Fitting a helix to a site of mixed chemistry on a Sphingomonas lipoprotein

How can one helix suit a surface where aromatic and aliphatic side chains lie among polar groups and exposed loop backbone? Covering the greasy parts sheds water favorably, but any polar group covered along the way needs a new partner. That is the problem at this site on an Slp family lipoprotein from Sphingomonas, shown here as a sequence that may be just one domain.

Target: MWGCADSSISPAPKEIGAIAAKPRPARTPAQTGFDPAEIETLRTISVAPLSPDQGIDDRNIGKRVRWAGAVQYMEASDKGVCLTILYALSGEHGEPRWTPEPTYQTFKACATGSYDPELVRESTNVTIVGKISGKTYIGMGGGGSPGPIVEVEKLFRWSDCVAGDTSPVCKYGFLSPKTVPGD

Starting design, a 64-residue minibinder: MKRRKGESDEEFEKRFYRLMQIKYVLKKYQIRNLKDFNKALKTLQEELPPDLVQAVKEYLEEQE

Folding the sequences together gives this model.
Amino acid sequence: MWGCADSSISPAPKEIGAIAAKPRPARTPAQTGFDPAEIETLRTISVAPLSPDQGIDDRNIGKRVRWAGAVQYMEASDKGVCLTILYALSGEHGEPRWTPEPTYQTFKACATGSYDPELVRESTNVTIVGKISGKTYIGMGGGGSPGPIVEVEKLFRWSDCVAGDTSPVCKYGFLSPKTVPGD
Amino acid sequence: MKRRKGESDEEFEKRFYRLMQIKYVLKKYQIRNLKDFNKALKTLQEELPPDLVQAVKEYLEEQE
């Protein structure tokens, strides 16, 4: 890649490149505790190669994305809950990669129902699969910036525990929101 | 992590991002404490920006 990195017009999506950038031998299970079957399910879902900044373009409404990140905060919505998520590039398993450089992109992920607050809370690492449904201003102090809204189809929770910790909160995987009974 | 009084959204986002970077480093390099940190220090210095390595050290010192 020898061209001007700043003026890319049609480069490959960053998420795809990040996944391909680390072709190392298989890691030991003791380091991560990943369930290979759920990881394979997550990785094989067909998605559009978009970043959240591209997701604010109305032409991308309806496209499915797979975006990793961490929950900054949660808000009640008329449909259930919305998570404001700081985006991260994906590592080789689809997990958020927080080094070496920040992306500073943010998106909102909304779902019908609610998630267990012991499993989905501030600082929880997640990967969201869902369709872009619009855009909104994202911010807490009235100085927000535009970011896409994703209607959640799947939420994958990553453990933040160090390898060898077996407490129940260290387990990870897909979470389904619990629906509030209708009228 | 809570937003500090008077902190802008941008300042909070940067501080939140740095916390996520620290936690990521601890998990990736299997660092639970300062002893583990010192054992990994040479690798951390080779692979990470110096300011992040220092931030990880300071975080671990605060957990004592």

None of these binders has been made or assayed, so every structure and outcome is a computed prediction.

The binder's first helix lies across the target's strand residues Ala70, Gln72 and Leu86 and the loop bearing Trp98, then reaches toward Asp160. Each candidate is compared with the parent sequence, the best design up to that point.

1. What happens with M20S, in the middle of the binding helix? Predicted binding is about the same. The binder's Met20 rests against the target's Ala70, Trp98 and Ser123, while the short serine reaches only Trp98. New hydrogen bonds from the binder's Tyr17 to the target's Thr99 may offset the loss. Methionine stays.

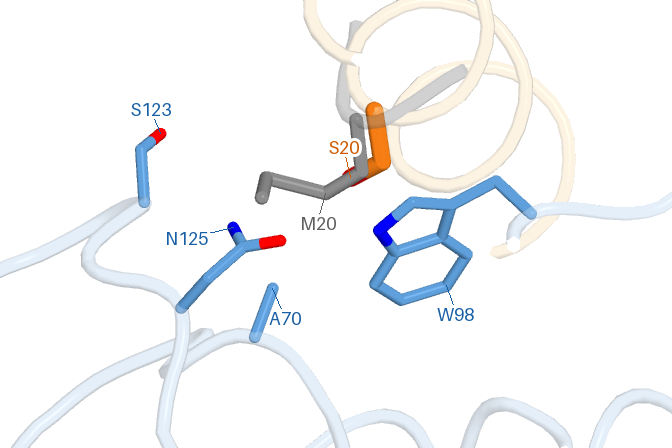
M20S beside the target's Ala70, Trp98, Ser123 and Asn125, with the old side chain gray, the new one orange and target residues blue. In every panel, a dashed line is a polar contact in that particular model; a bond that most other predictions lack is treated as absent in the text.

2. How does M20K + Q30N fare? It is an equally good predicted binder, more or less, and is not kept. Lys20 still touches the target's Ala70 and Trp98, hydrogen-bonds to Ser123 and Asn125, and forms a salt bridge with Asp160. Binder position 30 remains peripheral. The new bonds may only repay the cost of pulling a charge out of water.

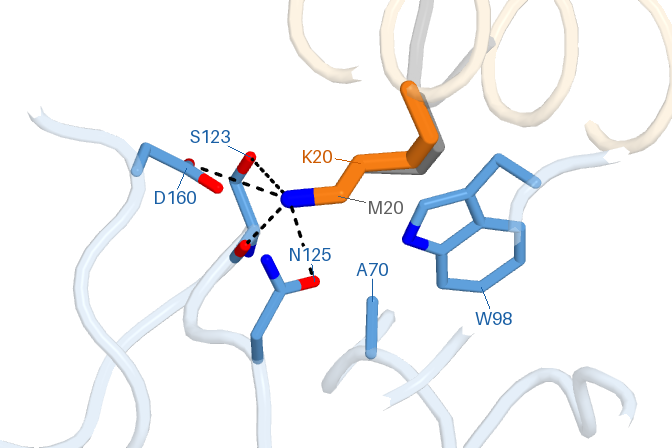
M20K with the target's Ala70, Trp98, Ser123, Asn125 and Asp160.

3. What does K27Q do? This candidate is predicted to bind better and becomes the parent sequence. Lys27 hydrogen-bonds to the backbone of the target's Ser159; glutamine keeps that bond and adds the backbone of Cys161. An amide can both donate and accept hydrogen bonds, which probably suits this exposed backbone. The binder's Gln30 also gains a bond to the backbone of the target's Ala163.

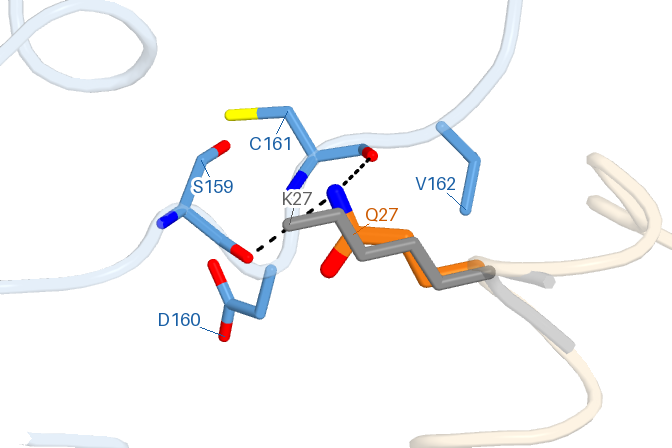
K27Q by the target's loop from Ser159 to Val162.

4. And Q27K + I31V? The pair is predicted to bind worse and is dropped. Restoring lysine loses the bond to the target's Cys161, and the binder's Gln30 lets go of Val162 and Ala163. Ile31 only grazes the target and valine makes no lasting contact, so undoing the previous mutation is the likelier cause.

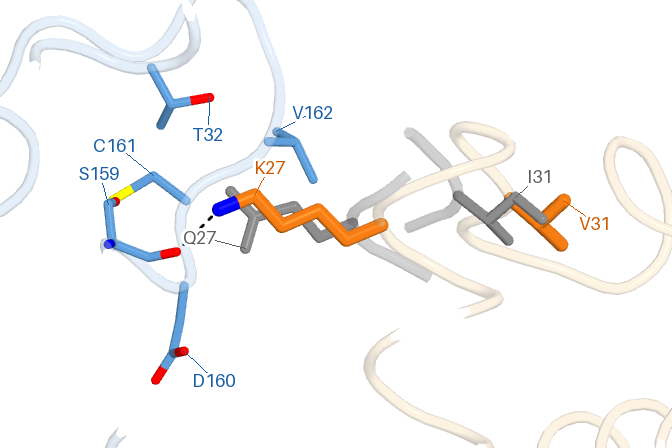
Q27K + I31V with the target's Ser159, Asp160, Cys161 and Val162.

5. What comes of D9M + K23Y? The result is a poorer predicted binder, so the parent sequence stands. Met9 touches the target's Gly144 as well as Gly139, which aspartate already reaches, while binder position 23 merely brushes the target's Ser123 either way. The binder shifts, and its Phe16 loses Ser123. These contacts do not single out either mutation.

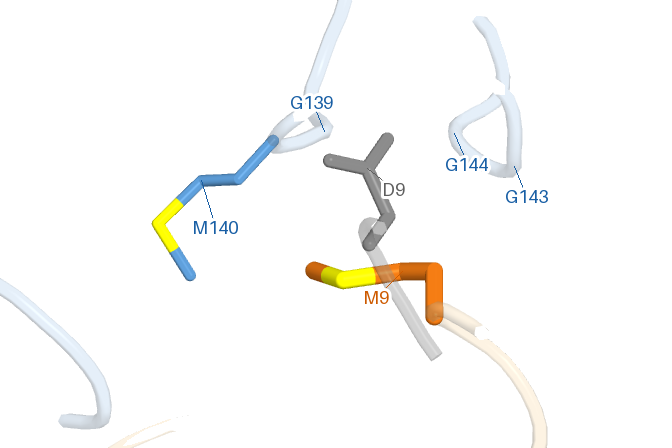
D9M near the target's Gly139, Met140, Gly143 and Gly144.

6. How about K14L + F16V? This one is predicted to bind worse and is set aside. Leu14 adds the target's Pro102 to the existing contact with Tyr104. But where Phe16 spans the target's Ala70, Gln72, Leu86 and Ser123, valine reaches only Leu86, and the binder moves. Valine may be too short here, and its branching near the backbone also suits helices poorly.

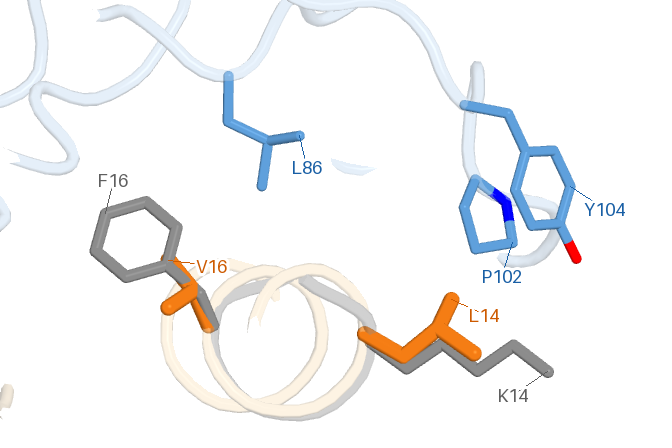
K14L + F16V with the target's Leu86, Pro102 and Tyr104, the old binder overlaid on the new pose.

7. What is the effect of F16L + Q21M? It gives a better predicted binder, and both mutations are carried forward. Leu16 keeps the target's Gln72, Leu86 and Ser123, giving up Ala70. Met21 trades glutamine's hydrogen bond to the target's Trp98 backbone for contact along Trp98, Thr99 and Pro100, a plausible fit for a flexible, nonpolar chain. The binder's Tyr17 also bonds to the backbone of Thr99. Neither mutation is tested alone, so the credit is shared.

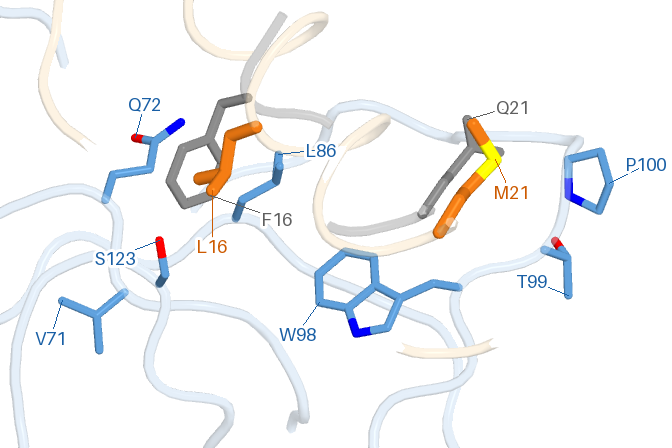
F16L + Q21M among the target's Gln72, Leu86, Trp98, Thr99, Pro100 and Ser123.

8. Where does Y17W + I31R lead? The candidate is predicted to bind worse and goes no further. Trp17 keeps most of tyrosine's partners but exchanges the target's Tyr104 for Ala88, and the binder's Lys14 loses Tyr104 too. Arg31 finds no stable partner, and the binder's Gln30 loses its bond to the target's Ala163. The larger ring may fit less well, though either mutation could be responsible.

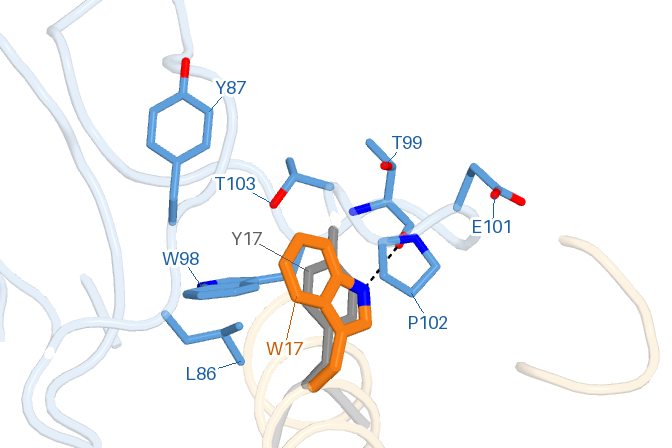
Y17W with the target's Leu86, Trp98, Thr99 and Pro102.

9. Does D9E + K28R change anything? Predicted binding hardly moves, and the parent sequence is retained. Both mutations preserve charge. The longer Glu9 adds a hydrogen bond to the target's Gln72 and a contact with Gly144, while Arg28 meets the target's Pro25. Such additions at the edge of the site may be too exposed to water to count for much.

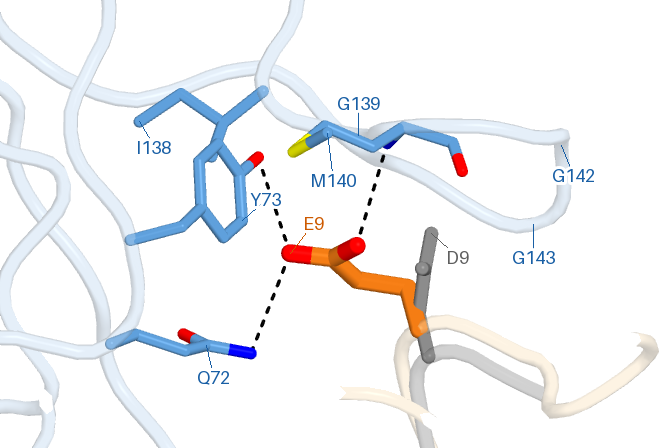
D9E near the target's Gln72, Gly139 and Met140.

10. What about M20Y + Y24N? This is a far poorer predicted binder, and it is discarded. In the parent sequence, Met20 and Tyr24 both lean on the target's Trp98, with Tyr24 also against Arg97. The candidate cannot be placed reliably, so its contacts are unknown. Crowding at position 20 and the loss of a ring at 24 are both possible causes.

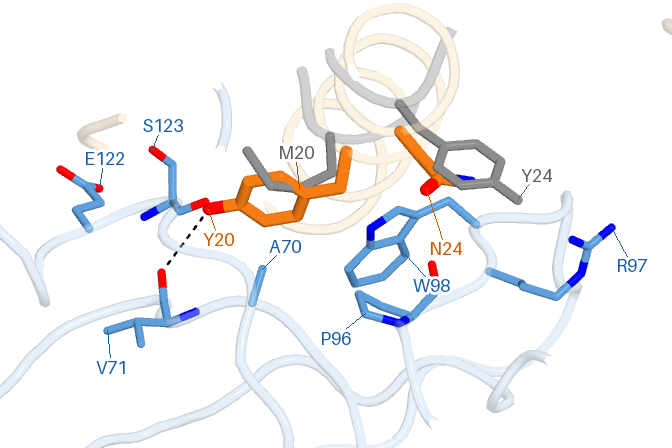
M20Y + Y24N with the target's Ala70, Arg97, Trp98 and Ser123.

11. How does K23R compare? It is predicted to bind about as well, and lysine stays. Arginine keeps the salt bridge with the target's Asp160 and lies more closely against it, while the binder's Gln30 loses its bond to the target's Ala163. Either positive side chain seems to serve.

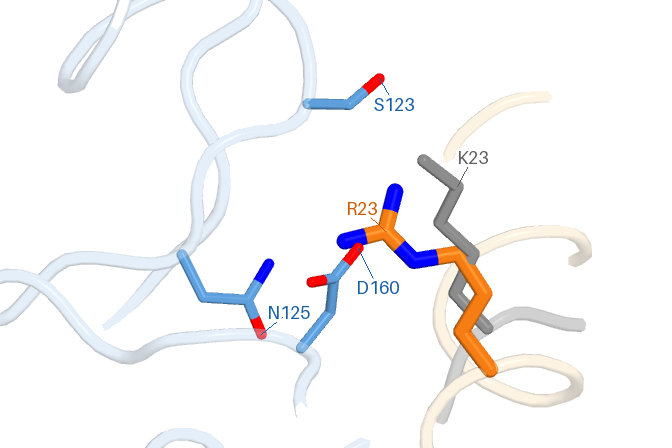
K23R with the target's Ser123, Asn125 and Asp160.

12. What follows from V25I + Q27K? The pair is predicted to bind much worse and is not adopted. Lysine again forfeits the bond to the target's Cys161, and the binder's Gln30 again loses its bond to Ala163. Neither valine nor isoleucine at binder position 25 holds a contact with the target. Isoleucine might disturb the binder's own packing, but the contacts do not explain so large a drop.

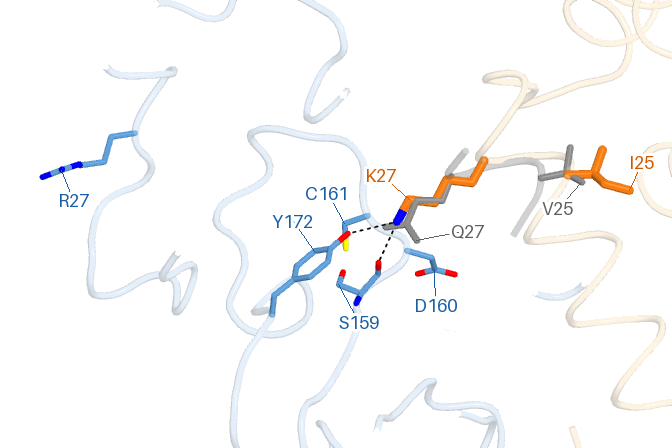
V25I + Q27K with the target's Ser159, Asp160 and Cys161.

13. What does M20P + M21A bring? It yields a much poorer predicted binder, with no dependable binding position, and is abandoned. Both methionines touch the target's Trp98 in the parent sequence. Proline lacks the backbone NH that a helix needs, and alanine is probably too short to cover the target's Thr99 and Pro100, so both shape and contact may suffer.

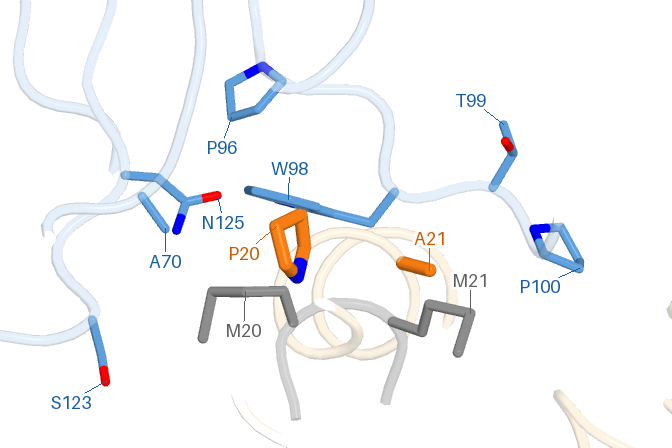
M20P + M21A overlaid on the earlier design's pose, with the target's Ala70, Trp98, Thr99 and Pro100.

14. Does F12H make a difference? Predicted binding is essentially unchanged, so phenylalanine remains. Histidine keeps a ring against the target's Gln72 and adds a hydrogen bond to it. That bond may simply replace one that each side would otherwise make with water.

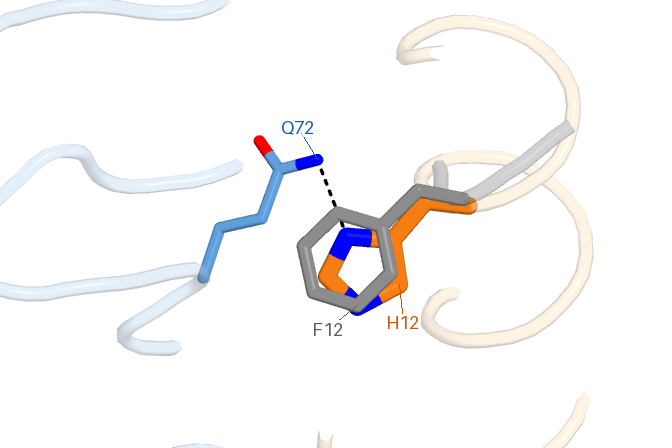
F12H beside the target's Gln72.

15. How does F12Y + L16R turn out? It is predicted to bind far worse and is left behind. Phe12 and Leu16 both meet the target's Gln72 in the parent sequence, but the candidate has no trustworthy placement. Since position 12 tolerates a polar ring, suspicion falls on Arg16, which would push a charge toward the target's greasy Leu86. The pair cannot confirm this.

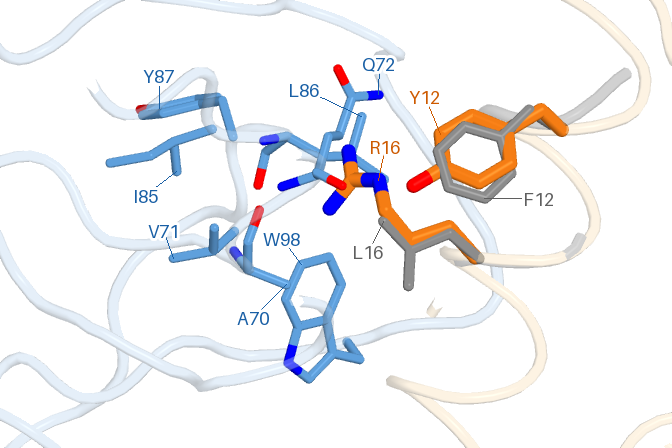
F12Y + L16R overlaid on the earlier design's pose, with the target's Ala70, Gln72 and Leu86.

16. What happens when D9N + E13Q turns two acids into amides? The candidate is predicted to bind better and takes over as the parent sequence. Asn9 gives up aspartate's bond to the backbone of the target's Met140 and only skims that loop. Gln13 keeps the bond to the target's Thr106, adds one to Gln72 and settles against Leu86. A neutral amide is probably easier to bury there, although the mutations are not separated and removing negative charge could help more generally.

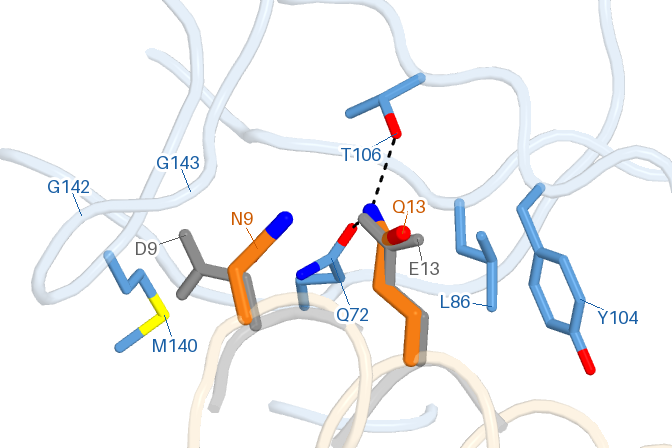
D9N + E13Q with the target's Gln72, Leu86, Thr106 and Met140.

17. And what of N9M + M20Y? This is a far poorer predicted binder, and the parent sequence stays. Met9 reaches the target's Tyr73 and Met140. Tyr20 keeps methionine's partners, adds the target's Asn125 and bonds to the Ser123 backbone. However, the binder shifts, its Lys23 loses the target's Ser123 and Asp160, and its Lys2 loses Glu122. The added bulk may displace the helix, though neither mutation is isolated.

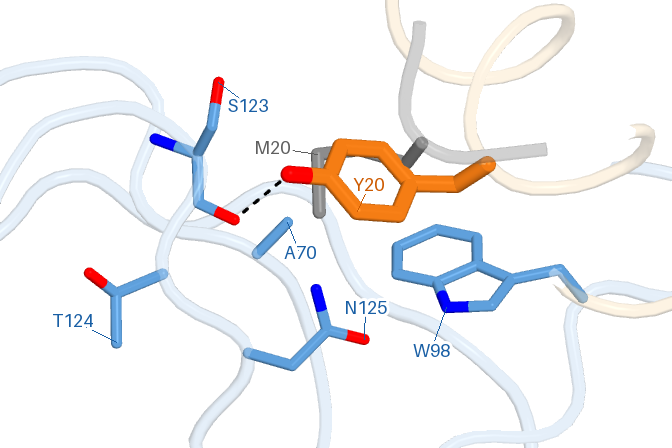
M20Y with the target's Ala70, Trp98, Ser123 and Asn125.

The best design is candidate 16, carrying D9N + E13Q + F16L + Q21M + K27Q. It is predicted to bind far better than the starting design, and its interface is modelled with confidence.

Final design: MKRRKGESNEEFQKRLYRLMMIKYVLQKYQIRNLKDFNKALKTLQEELPPDLVQAVKEYLEEQE

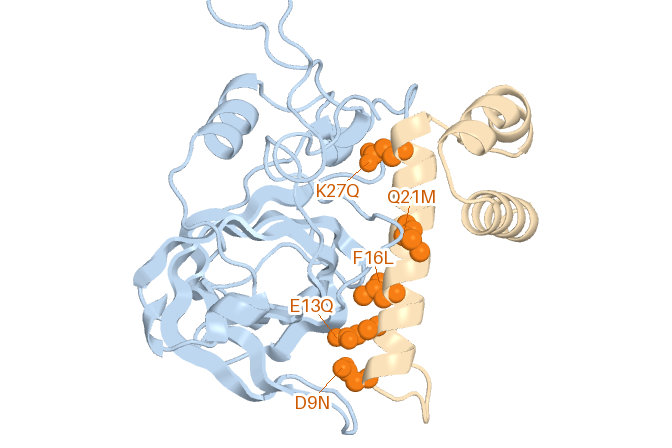
The final complex, with the target pale blue, the binder pale orange and side chains that differ from the start as orange spheres.

So what does this target want? The predictions favor a nonpolar center along one helix face: the binder's Leu16 against the target's Leu86, and Tyr17, Met20, Met21 and Tyr24 gathered around the target's Trp98. Position 20 also accepts serine or lysine, and position 12 takes phenylalanine or histidine beside the target's Gln72.

Around that center they favor neutral amides. The clearest case is the binder's Gln27, bonding to the backbone of the target's Ser159 and Cys161, with Gln30 reaching Ala163. The binder's Gln13, together with Asn9, is favored near the target's Gln72 and Thr106. Lysine or arginine at binder position 23 pairs with the target's Asp160.

The predictions disfavor lysine at 27. With less certainty, because each comes paired with another mutation, they also disfavor methionine at 9, valine or arginine at 16, tryptophan at 17, tyrosine or proline at 20, and short side chains at 21 and 24. Extra contacts alone do not ensure better predicted binding, particularly when the binder shifts as it makes them.